The starting design is an antibody Fv that sits across helices and strands of its target, a bacterial UDP-glucose/GDP-mannose dehydrogenase N-terminal domain-containing protein. Every complex described here is modelled, and every binding outcome is a prediction rather than a measurement.

Target: MRKISVIGTGYVGLSTGVCLSDMGNTVVCVDKDKDKIDKLKNGQVPIYEPGMDKLLERNCVAGKLAFTTDLEKTVKHTDIIFLAVGTPSNEDGSADLTQVRTAIKNIAKQ

Starting design: VH: EVQLVQSGAEVKKPGASVKVSCKASGYTFTRYIIHWVRQAPGQGLEWIGGIYPGDGETYYRRKFQGRVTMTADTSTSTVYMELSSLRSEDTAVYYCARIPPHYQIRGYNSDYWGQGTLVTVSS VL: DVQVTQSPSSLSASVGDRVTITCRSSQSDEEFWPFYTISWYLHKPGKAPQLLIYDASNLKSGVPDRFSGSGSGTDFTLTISSLQPEDFATYYCLQRYAPTLTFGQGTKVEIK

In silico complex, binder last:
Amino acid sequence: MRKISVIGTGYVGLSTGVCLSDMGNTVVCVDKDKDKIDKLKNGQVPIYEPGMDKLLERNCVAGKLAFTTDLEKTVKHTDIIFLAVGTPSNEDGSADLTQVRTAIKNIAKQ
Amino acid sequence: EVQLVQSGAEVKKPGASVKVSCKASGYTFTRYIIHWVRQAPGQGLEWIGGIYPGDGETYYRRKFQGRVTMTADTSTSTVYMELSSLRSEDTAVYYCARIPPHYQIRGYNSDYWGQGTLVTVSS
Amino acid sequence: DVQVTQSPSSLSASVGDRVTITCRSSQSDEEFWPFYTISWYLHKPGKAPQLLIYDASNLKSGVPDRFSGSGSGTDFTLTISSLQPEDFATYYCLQRYAPTLTFGQGTKVEIK
């Protein structure tokens, strides 16, 4: 059992967070978007994935999955950090790493 | 409107068992823990345990482990709490409640309590 | 097992008094963040408990703003800034550590 954080709550972040918590880890998913976090806390999953809402809820009930906007506390209380922020394409087809670099800088300040 | 309606008062002798029901309505029964809390005369509130009706998993305070059984009937949206080997100190008002977990905000600043069931254990 | 201790066990007060009730948990919210929360309840005989404050400091909708909560770590406080006749009741802190709950022993607020 590990203390894991997932940065970003898009499709990849949610799928990863729910799956890892279902495996018996303690998982905190963090996102700066308060409205998205509030909806997730209400069991409103913003992506379509059959069974995701039930697994999310079950693991929250079991005390294995939580959601927050507080990056500082999340980094302080985890052993492993997963970055699940977006990497959109630039006009030349390369990956735009702005979000990833921003997330790494914010984590390093912690 | 969320409602939790409990069965009526019971009088029992020491050594017997009691089974209290809690019928839920107004929400998706299988998605929330139902907790049981009691208050003995002159005493504070005491958590007994809870059940998640979605999979029937139960959580009992250690003090009650081995004497309490909680079950859920999804066809009637009803939770049952059975307490065995009753003693006089088990005399209390028993409440069922839907209390949101701190990590879920479904019902975030709201909880719902049954009306309470008086169980009296006397010889 | 988590132990939650309230202080005082009882107090006598008059209408208009400022009342302060403390709650101490055997577990720090720093150790089990974010799975640990403290709530405050009001309970009157013959009635179901009523939620006042959730997550230590958040006032439940419809609860008068004379109630406030504060604290972190192991120590938490409920304050009633000006006691009203309807506030004579027993107050409980509740530690939520999913899936378990632990109530403090209660604080009875009585009319002087």
């Amino acid at each position: 059992m590990r203390k894991i954080s997932v940065i970003g709550t898009g499709y990849v972040g949610l799928s990863t967070g729910v799956c890892l918590s279902d495996m018996g880890n303690t998982v905190v998913c963090v996102d700066k978007d308060k409205d998205k976090i509030d909806k997730l806390k209400n069991g409103q999953v913003p992506i379509y994935e059959p069974g995701m809402d039930k697994l999310l809820e079950r693991n929250c009930v079991a005390g294995k999955l939580a959601f927050t906007t507080d990056l500082e506390k999340t980094v302080k209380h985890t052993d492993i950090i997963f970055l699940a922020v977006g990497t959109p394409s630039n006009e030349d087809g390369s990956a735009d790493l702005t979000q990833v670099r921003t997330a790494i800088k914010n984590i390093a300040k912690q | 409107e969320v409602q939790l309606v409990q069965s009526g008062a019971e009088v029992k002798k020491p050594g017997a068992s009691v089974k209290v029901s809690c019928k839920a309505s107004g929400y998706t029964f299988t998605r929330y823990i139902i907790h049981w809390v009691r208050q003995a005369p002159g005493q504070g509130l005491e958590w007994i345990g809870g059940i998640y009706p979605g999979d029937g998993e139960t959580y009992y305070r250690r003090k009650f482990q081995g004497r309490v059984t909680m079950t859920a009937d999804t066809s009637t949206s009803t939770v049952y709490m059975e307490l065995s080997s009753l003693r006089s100190e088990d005399t209390a008002v028993y409440y069922c409640a839907r209390i949101p977990p701190h990590y879920q905000i479904r019902g975030y600043n709201s909880d719902y309590w049954g009306q309470g069931t008086l169980v009296t254990v006397s010889s | 097992d988590v132990q939650v201790t309230q202080s005082p066990s009882s107090l006598s007060a008059s209408v208009g008094d400022r009342v302060t009730i403390t709650c101490r948990s055997s577990q720090s919210d720093e150790e089990f963040w974010p799975f640990y929360t403290i709530s405050w309840y009001l309970h009157k005989p013959g009635k179901a408990p009523q939620l006042l404050i959730y997550d230590a400091s958040n006032l439940k909708s419809g609860v008068p703003d004379r109630f406030s909560g504060s604290g972190s770590g192991t120590d938490f406080t409920l304050t009633i800034s000006s006691l009203q006749p309807e506030d004579f009741a027993t107050y409980y802190c509740l530690q939520r550590y999913a899936p378990t709950l632990t109530f403090g022993q209660g604080t009875k607020v009585e009319i002087k």

Residues are numbered sequentially along each chain, not by an antibody scheme. The heavy-chain loops gather around one target helix: I33, Y52 and Y103 lie against target V61, while D55 and E57 form salt bridges with target R58. Heavy-chain R31 pairs with target D53, and R106 with the target's own E57. In the light-chain CDR-L1 loop, P34 and F35 rest on the target's strands, while E30 and W33 meet the helix carrying target K73 and H77.

Each trial modifies the working design, meaning the best so far, and is judged against it. Swaps are kept only when the trial improves on it.

With the trial 1 swaps, heavy-chain R to Y at position 31 and light-chain P to V at position 99, the binder is predicted to bind far less avidly. Tyrosine cannot reproduce the salt bridge from R31 to target D53, while P99 only grazes target V61 and A62. The variant cannot be placed reliably on the target, so its new contacts are unknown and either swap could be responsible.

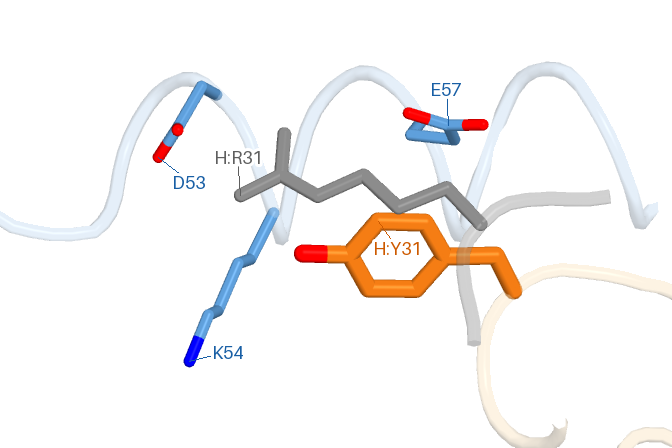
Heavy-chain R to Y at position 31 beside target D53, K54 and E57, with the old side chain gray, the new orange and the target's residues blue. In every panel, a dashed line is a polar contact in that particular model; only those that persist from model to model count as bonds in the text.

Trial 2 swaps heavy-chain R to L at position 106 and light-chain W to N at position 33: by prediction, a far worse binder. R106 hydrogen-bonds to target N42 and pairs with target E57, and W33 spreads over target T68, D70, K73, T74 and H77. No dependable arrangement emerges, but leucine lacks the charge of one and asparagine the broad ring of the other.

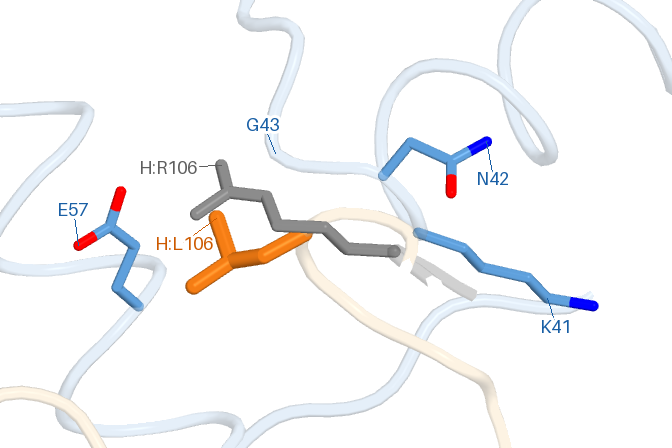
Heavy-chain R to L at position 106, with target K41, N42, G43 and E57.

Once trial 3 introduces light-chain W to L at position 33 and F to Y at position 35, the binder is expected to bind much more loosely. F35 nestles among target T26, V28 and G63 through A66, where an added hydroxyl might be hard to accommodate. Leucine also offers less surface than W33. Both explanations are inferences, since the variant's placement is uncertain.

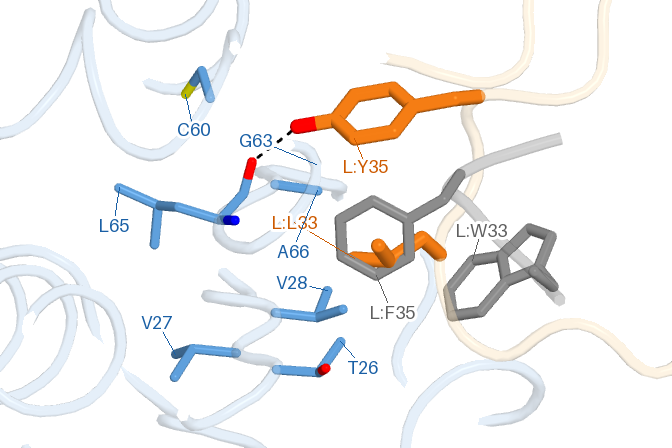
Light-chain F to Y at position 35 and W to L at position 33, with target T26, V28, L65 and A66.

With heavy-chain R to K at position 106 and light-chain W to E at position 33, F to L at position 35 and A to I at position 98, trial 4 is predicted to bind far less avidly. The rings of W33 and F35 disappear together, lysine may not match arginine's hydrogen bonds to target N42, and isoleucine adds bulk near target C60 through G63. No trustworthy structure separates these effects.

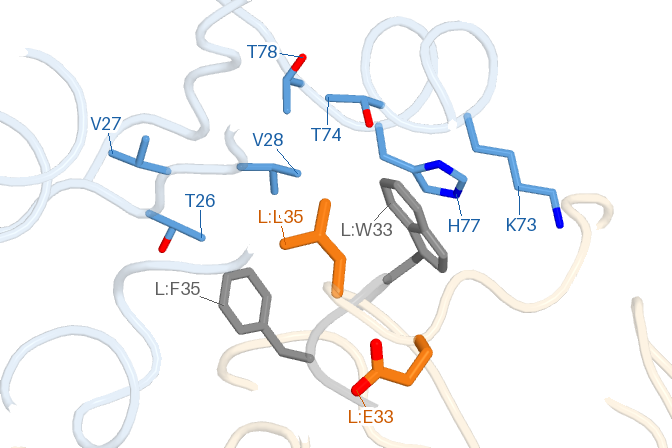
Light-chain F to L at position 35 and W to E at position 33, with target T26, V28, K73 and H77.

Trial 5 combines heavy-chain I to V at position 33, E to Q at position 57 and Y to N at position 103 with light-chain W to L at position 33: a much poorer binder, as computed. Its contacts are unresolved. Shrinking heavy-chain I33 and Y103 plausibly uncovers hydrophobic target V61, glutamine forfeits the charge pairing with target R58, and the light chain loses a ring.

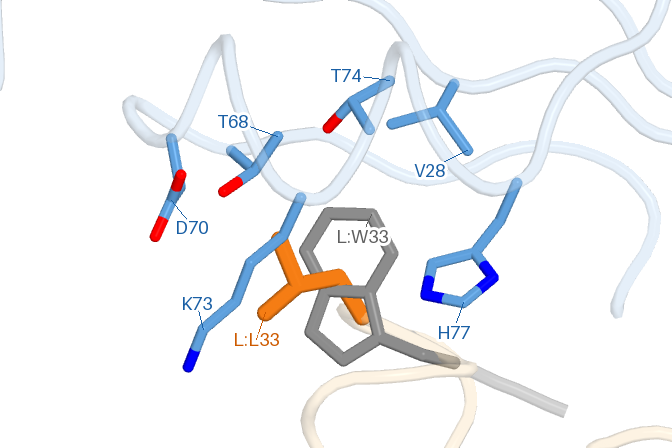
Light-chain W to L at position 33, with target T68, D70, K73, T74 and H77.

Once trial 6 places light-chain E to R at position 30 and F to R at position 35, modelled binding is far looser. E30 pairs with target K73, so reversing its charge could turn attraction into repulsion. R35 would bring charge into the patch that phenylalanine covers, although the model settles on no clear geometry.

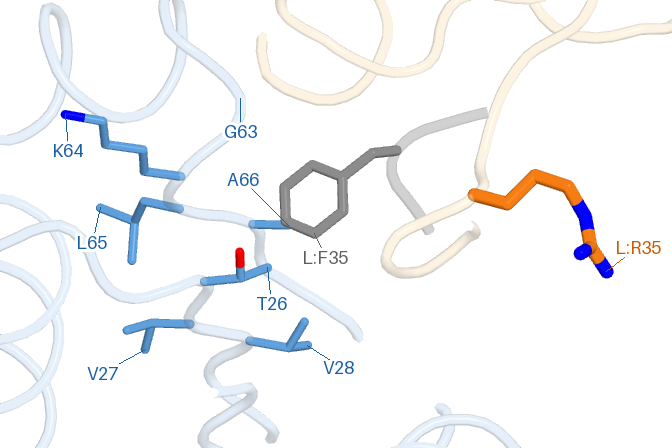
Light-chain F to R at position 35, with target T26, V28, K64 and A66.

With heavy-chain R to A at position 31 and light-chain F to L at position 35, trial 7 is expected to bind much less avidly. Alanine cannot form a salt bridge with target D53. Leucine remains hydrophobic but may fit the target's strands less well than a flat ring. The complex is poorly defined, and neither swap is tested alone.

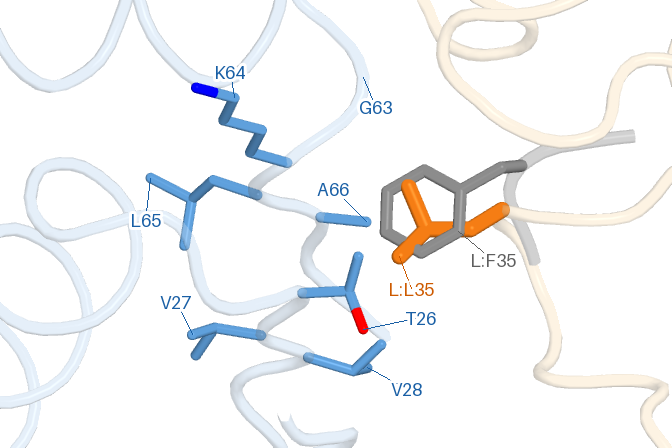
Light-chain F to L at position 35, with target T26, V28, G63 and A66.

Trial 8 makes heavy-chain E to G at position 57 and G to Q at position 107, plus light-chain W to E at position 33 and F to L at position 35: a far worse predicted binder. G107 has no lasting target contact, but the other swaps remove a salt-bridge partner of target R58 and the rings over target V28 and K73. The variant finds no convincing fit, and the starting design remains the working design.

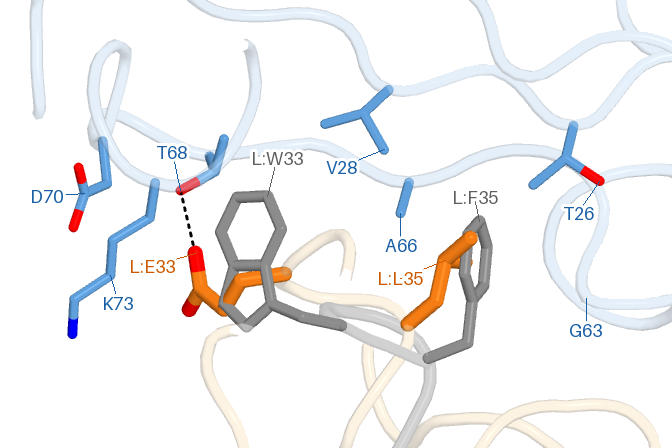
Light-chain F to L at position 35 and W to E at position 33, with target V28, A66, D70 and K73.

Once trial 9 introduces heavy-chain P to T at position 101 and Q to K at position 104, the binder is predicted to bind more tightly. Q104 only brushes target K41 and C60, whereas K104 makes a backbone-to-backbone hydrogen bond with target K41 and a salt bridge with target E57. Heavy-chain R106 gives up its own bridge to that glutamate, and light-chain P99 settles against target A62.

Neither residue at position 101 keeps a steady hold on the target, though removing proline may let CDR-H3 rearrange. The gain therefore belongs to the pair, and both swaps enter the working design.

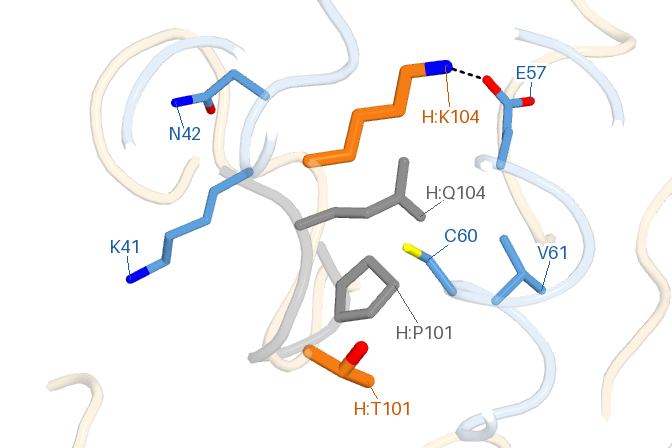
Heavy-chain Q to K at position 104 and P to T at position 101, with target K41, E57 and C60.

With heavy-chain Y to N at position 52 and light-chain E to S at position 31, trial 10 is computed to bind far less avidly. Y52 hydrogen-bonds to target E57 and lies against target R58 and V61, but N52 makes no sustained contact. Heavy-chain D55 also loses its packing against target R58, as does light-chain P99 against target A62. Light-chain position 31 is peripheral before and after, so the missing tyrosine is the likelier cause, though unproven.

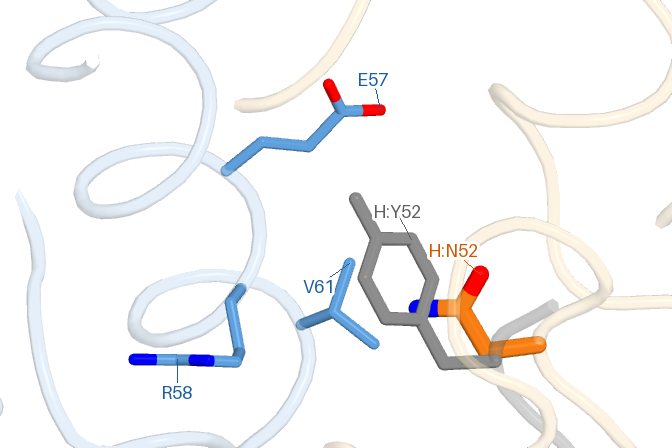
Heavy-chain Y to N at position 52, with target E57, R58 and V61.

Trial 11 swaps heavy-chain I to L at position 105 and light-chain A to M at position 98: by prediction, a much worse binder. I105 merely skims target K41 and N42, and A98 skims target C60 through G63. These slight contacts do not explain the loss. Methionine may be too large, but there is no reliable complex to check.

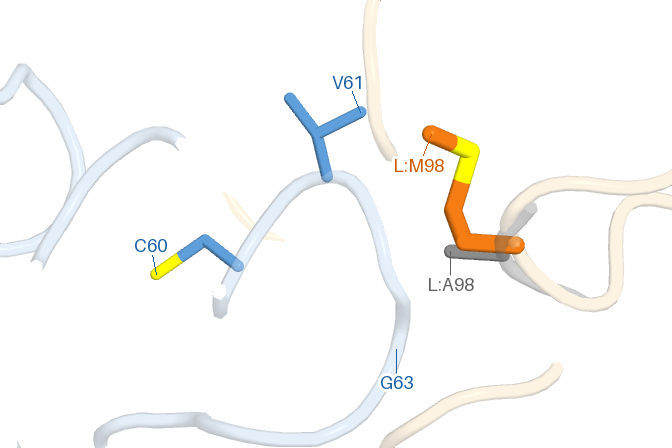
Light-chain A to M at position 98, with target C60, V61 and G63.

Once trial 12 installs heavy-chain H to G at position 102, Y to L at position 103 and R to K at position 106, with light-chain F to L at position 35, expected binding is far looser. H102 hydrogen-bonds to the backbone of target L65, and Y103 spans target K41, G43, E57, C60 and V61. Trimming both along with F35 probably erodes the fit of both chains, although the new arrangement is unclear.

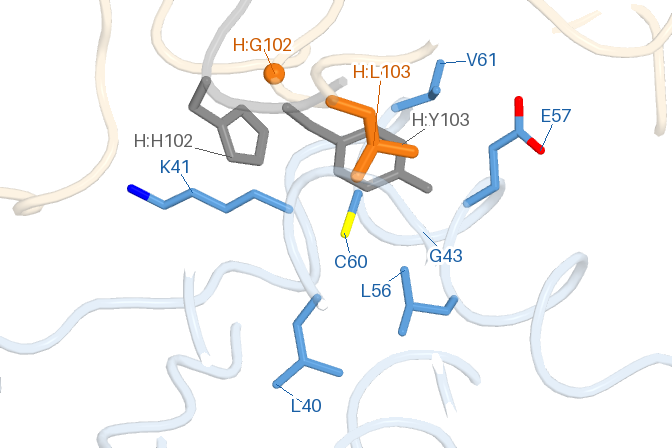
Heavy-chain Y to L at position 103 and H to G at position 102, with target K41, E57, C60 and V61.

With heavy-chain K to H at position 104 and light-chain E to Y at position 30, W to K at position 33 and P to F at position 99, trial 13 is predicted to bind much less avidly. The charges that pair with target E57 and K73 are removed, lysine replaces a ring beside positive target K73, and phenylalanine may crowd target A62. The model is too uncertain to apportion the loss.

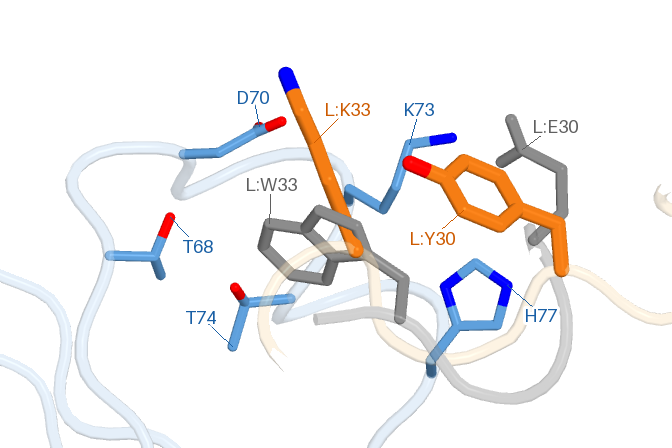
Light-chain W to K at position 33 and E to Y at position 30, with target D70, K73 and H77.

Trial 14 swaps heavy-chain H to L at position 102 and I to R at position 105: a worse binder, as modelled. L102 loses histidine's hydrogen bond to target L65 and its packing against target A66. R105 only brushes target D38, K41 and N42, apparently giving little in return, and light-chain W33 slips off target D70. The working design stays that of trial 9.

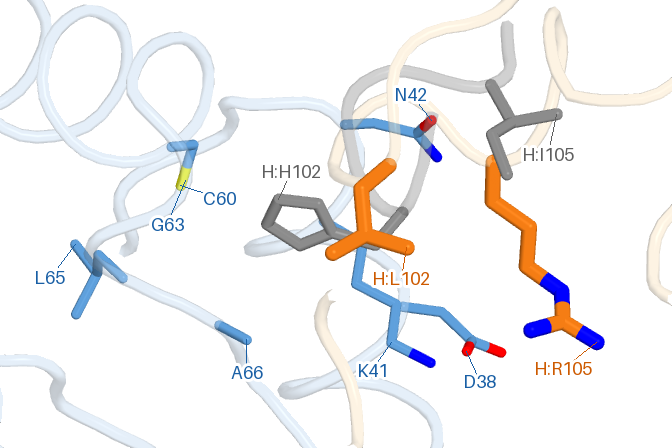
Heavy-chain I to R at position 105 and H to L at position 102, with target D38, N42, L65 and A66.

Once trial 15 brings in heavy-chain R to K at position 31 and Y to H at position 59, with light-chain F to S at position 35 and A to F at position 98, predicted binding is far looser. In the working design, R31 pairs with target E57 and Y59 grazes target A62. Serine probably leaves the target patch under F35 exposed, and F98 may crowd the end of the target helix, but no credible placement confirms either idea.

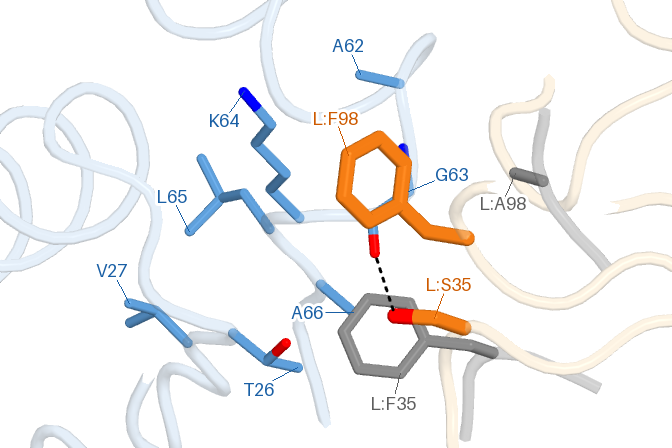
Light-chain F to S at position 35 and A to F at position 98, with target T26, A62, G63 and A66.

With heavy-chain H to L at position 102 and I to R at position 105, plus light-chain W to F at position 33 and P to T at position 99, trial 16 is predicted to bind more avidly. R105 now lies against target N42 and pairs with target E57, while heavy-chain K104 loses that bridge. L102 only grazes target G63, F33 keeps just target K73 from tryptophan's footprint, and T99 meets target K64 instead of A62. Heavy-chain E57 gains salt bridges to target R58 and K64, and heavy-chain I33 reaches target A62, though D55 loses its packing against target R58.

The same heavy-chain swaps fare worse alone in trial 14, so the light-chain pair makes the difference, perhaps by letting the binder reseat. Neither member of that pair can be credited separately. All four swaps are kept.

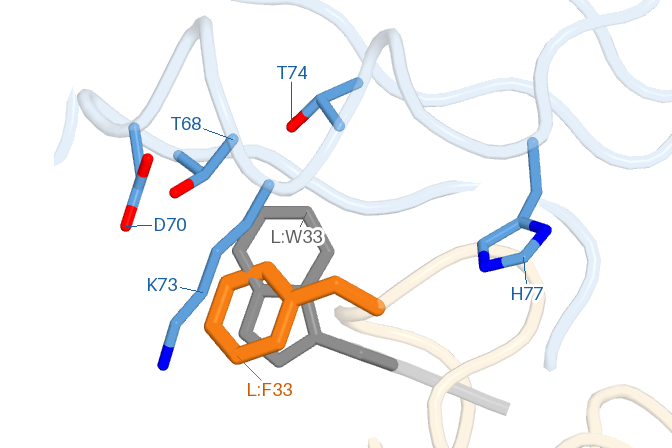
Light-chain W to F at position 33, with target T68, D70, K73, T74 and H77.

The best design is that of trial 16, carrying heavy-chain T101, L102, K104 and R105 and light-chain F33 and T99. It is predicted to bind far better than the start, with moderate confidence in its modelled interface.

Final design: VH: EVQLVQSGAEVKKPGASVKVSCKASGYTFTRYIIHWVRQAPGQGLEWIGGIYPGDGETYYRRKFQGRVTMTADTSTSTVYMELSSLRSEDTAVYYCARIPTLYKRRGYNSDYWGQGTLVTVSS VL: DVQVTQSPSSLSASVGDRVTITCRSSQSDEEFFPFYTISWYLHKPGKAPQLLIYDASNLKSGVPDRFSGSGSGTDFTLTISSLQPEDFATYYCLQRYATTLTFGQGTKVEIK

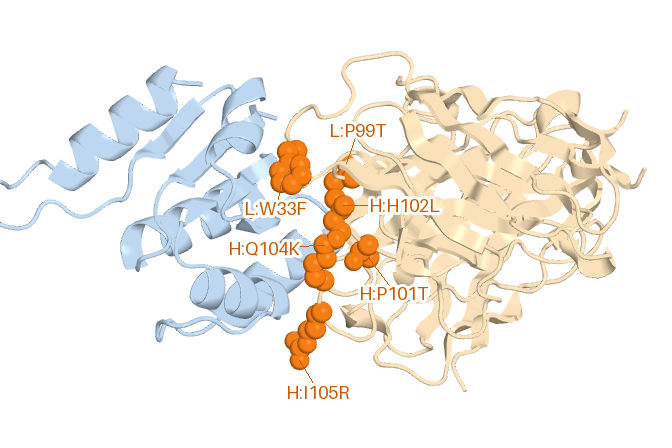
The final complex, with the target pale blue, the binder pale orange and side chains that differ from the start as orange spheres.

Against this target, the predictions favor hydrophobic cover flanked by complementary charges. On the heavy chain, I33 and aromatic Y52, Y103 and Y108 surround target V61. Acidic D55 and E57 meet target R58, with E57 also reaching target K64. Target E57 takes positive partners, from heavy-chain R31 and from CDR-H3, where the role passes from position 106 to 104 to 105.

On the light chain, the predictions favor F32, P34 and F35 over the strand surface around target V28, an aromatic residue at position 33 against target K73, and compact residues at positions 98 and 99. They disfavor replacing light-chain F35 or E30, losing the ring at light-chain 33 or heavy-chain 52 or 103, and adding large side chains near target A62. Because every trial combines swaps, these cautions describe patterns across variants, and a swap's value can depend on those that accompany it.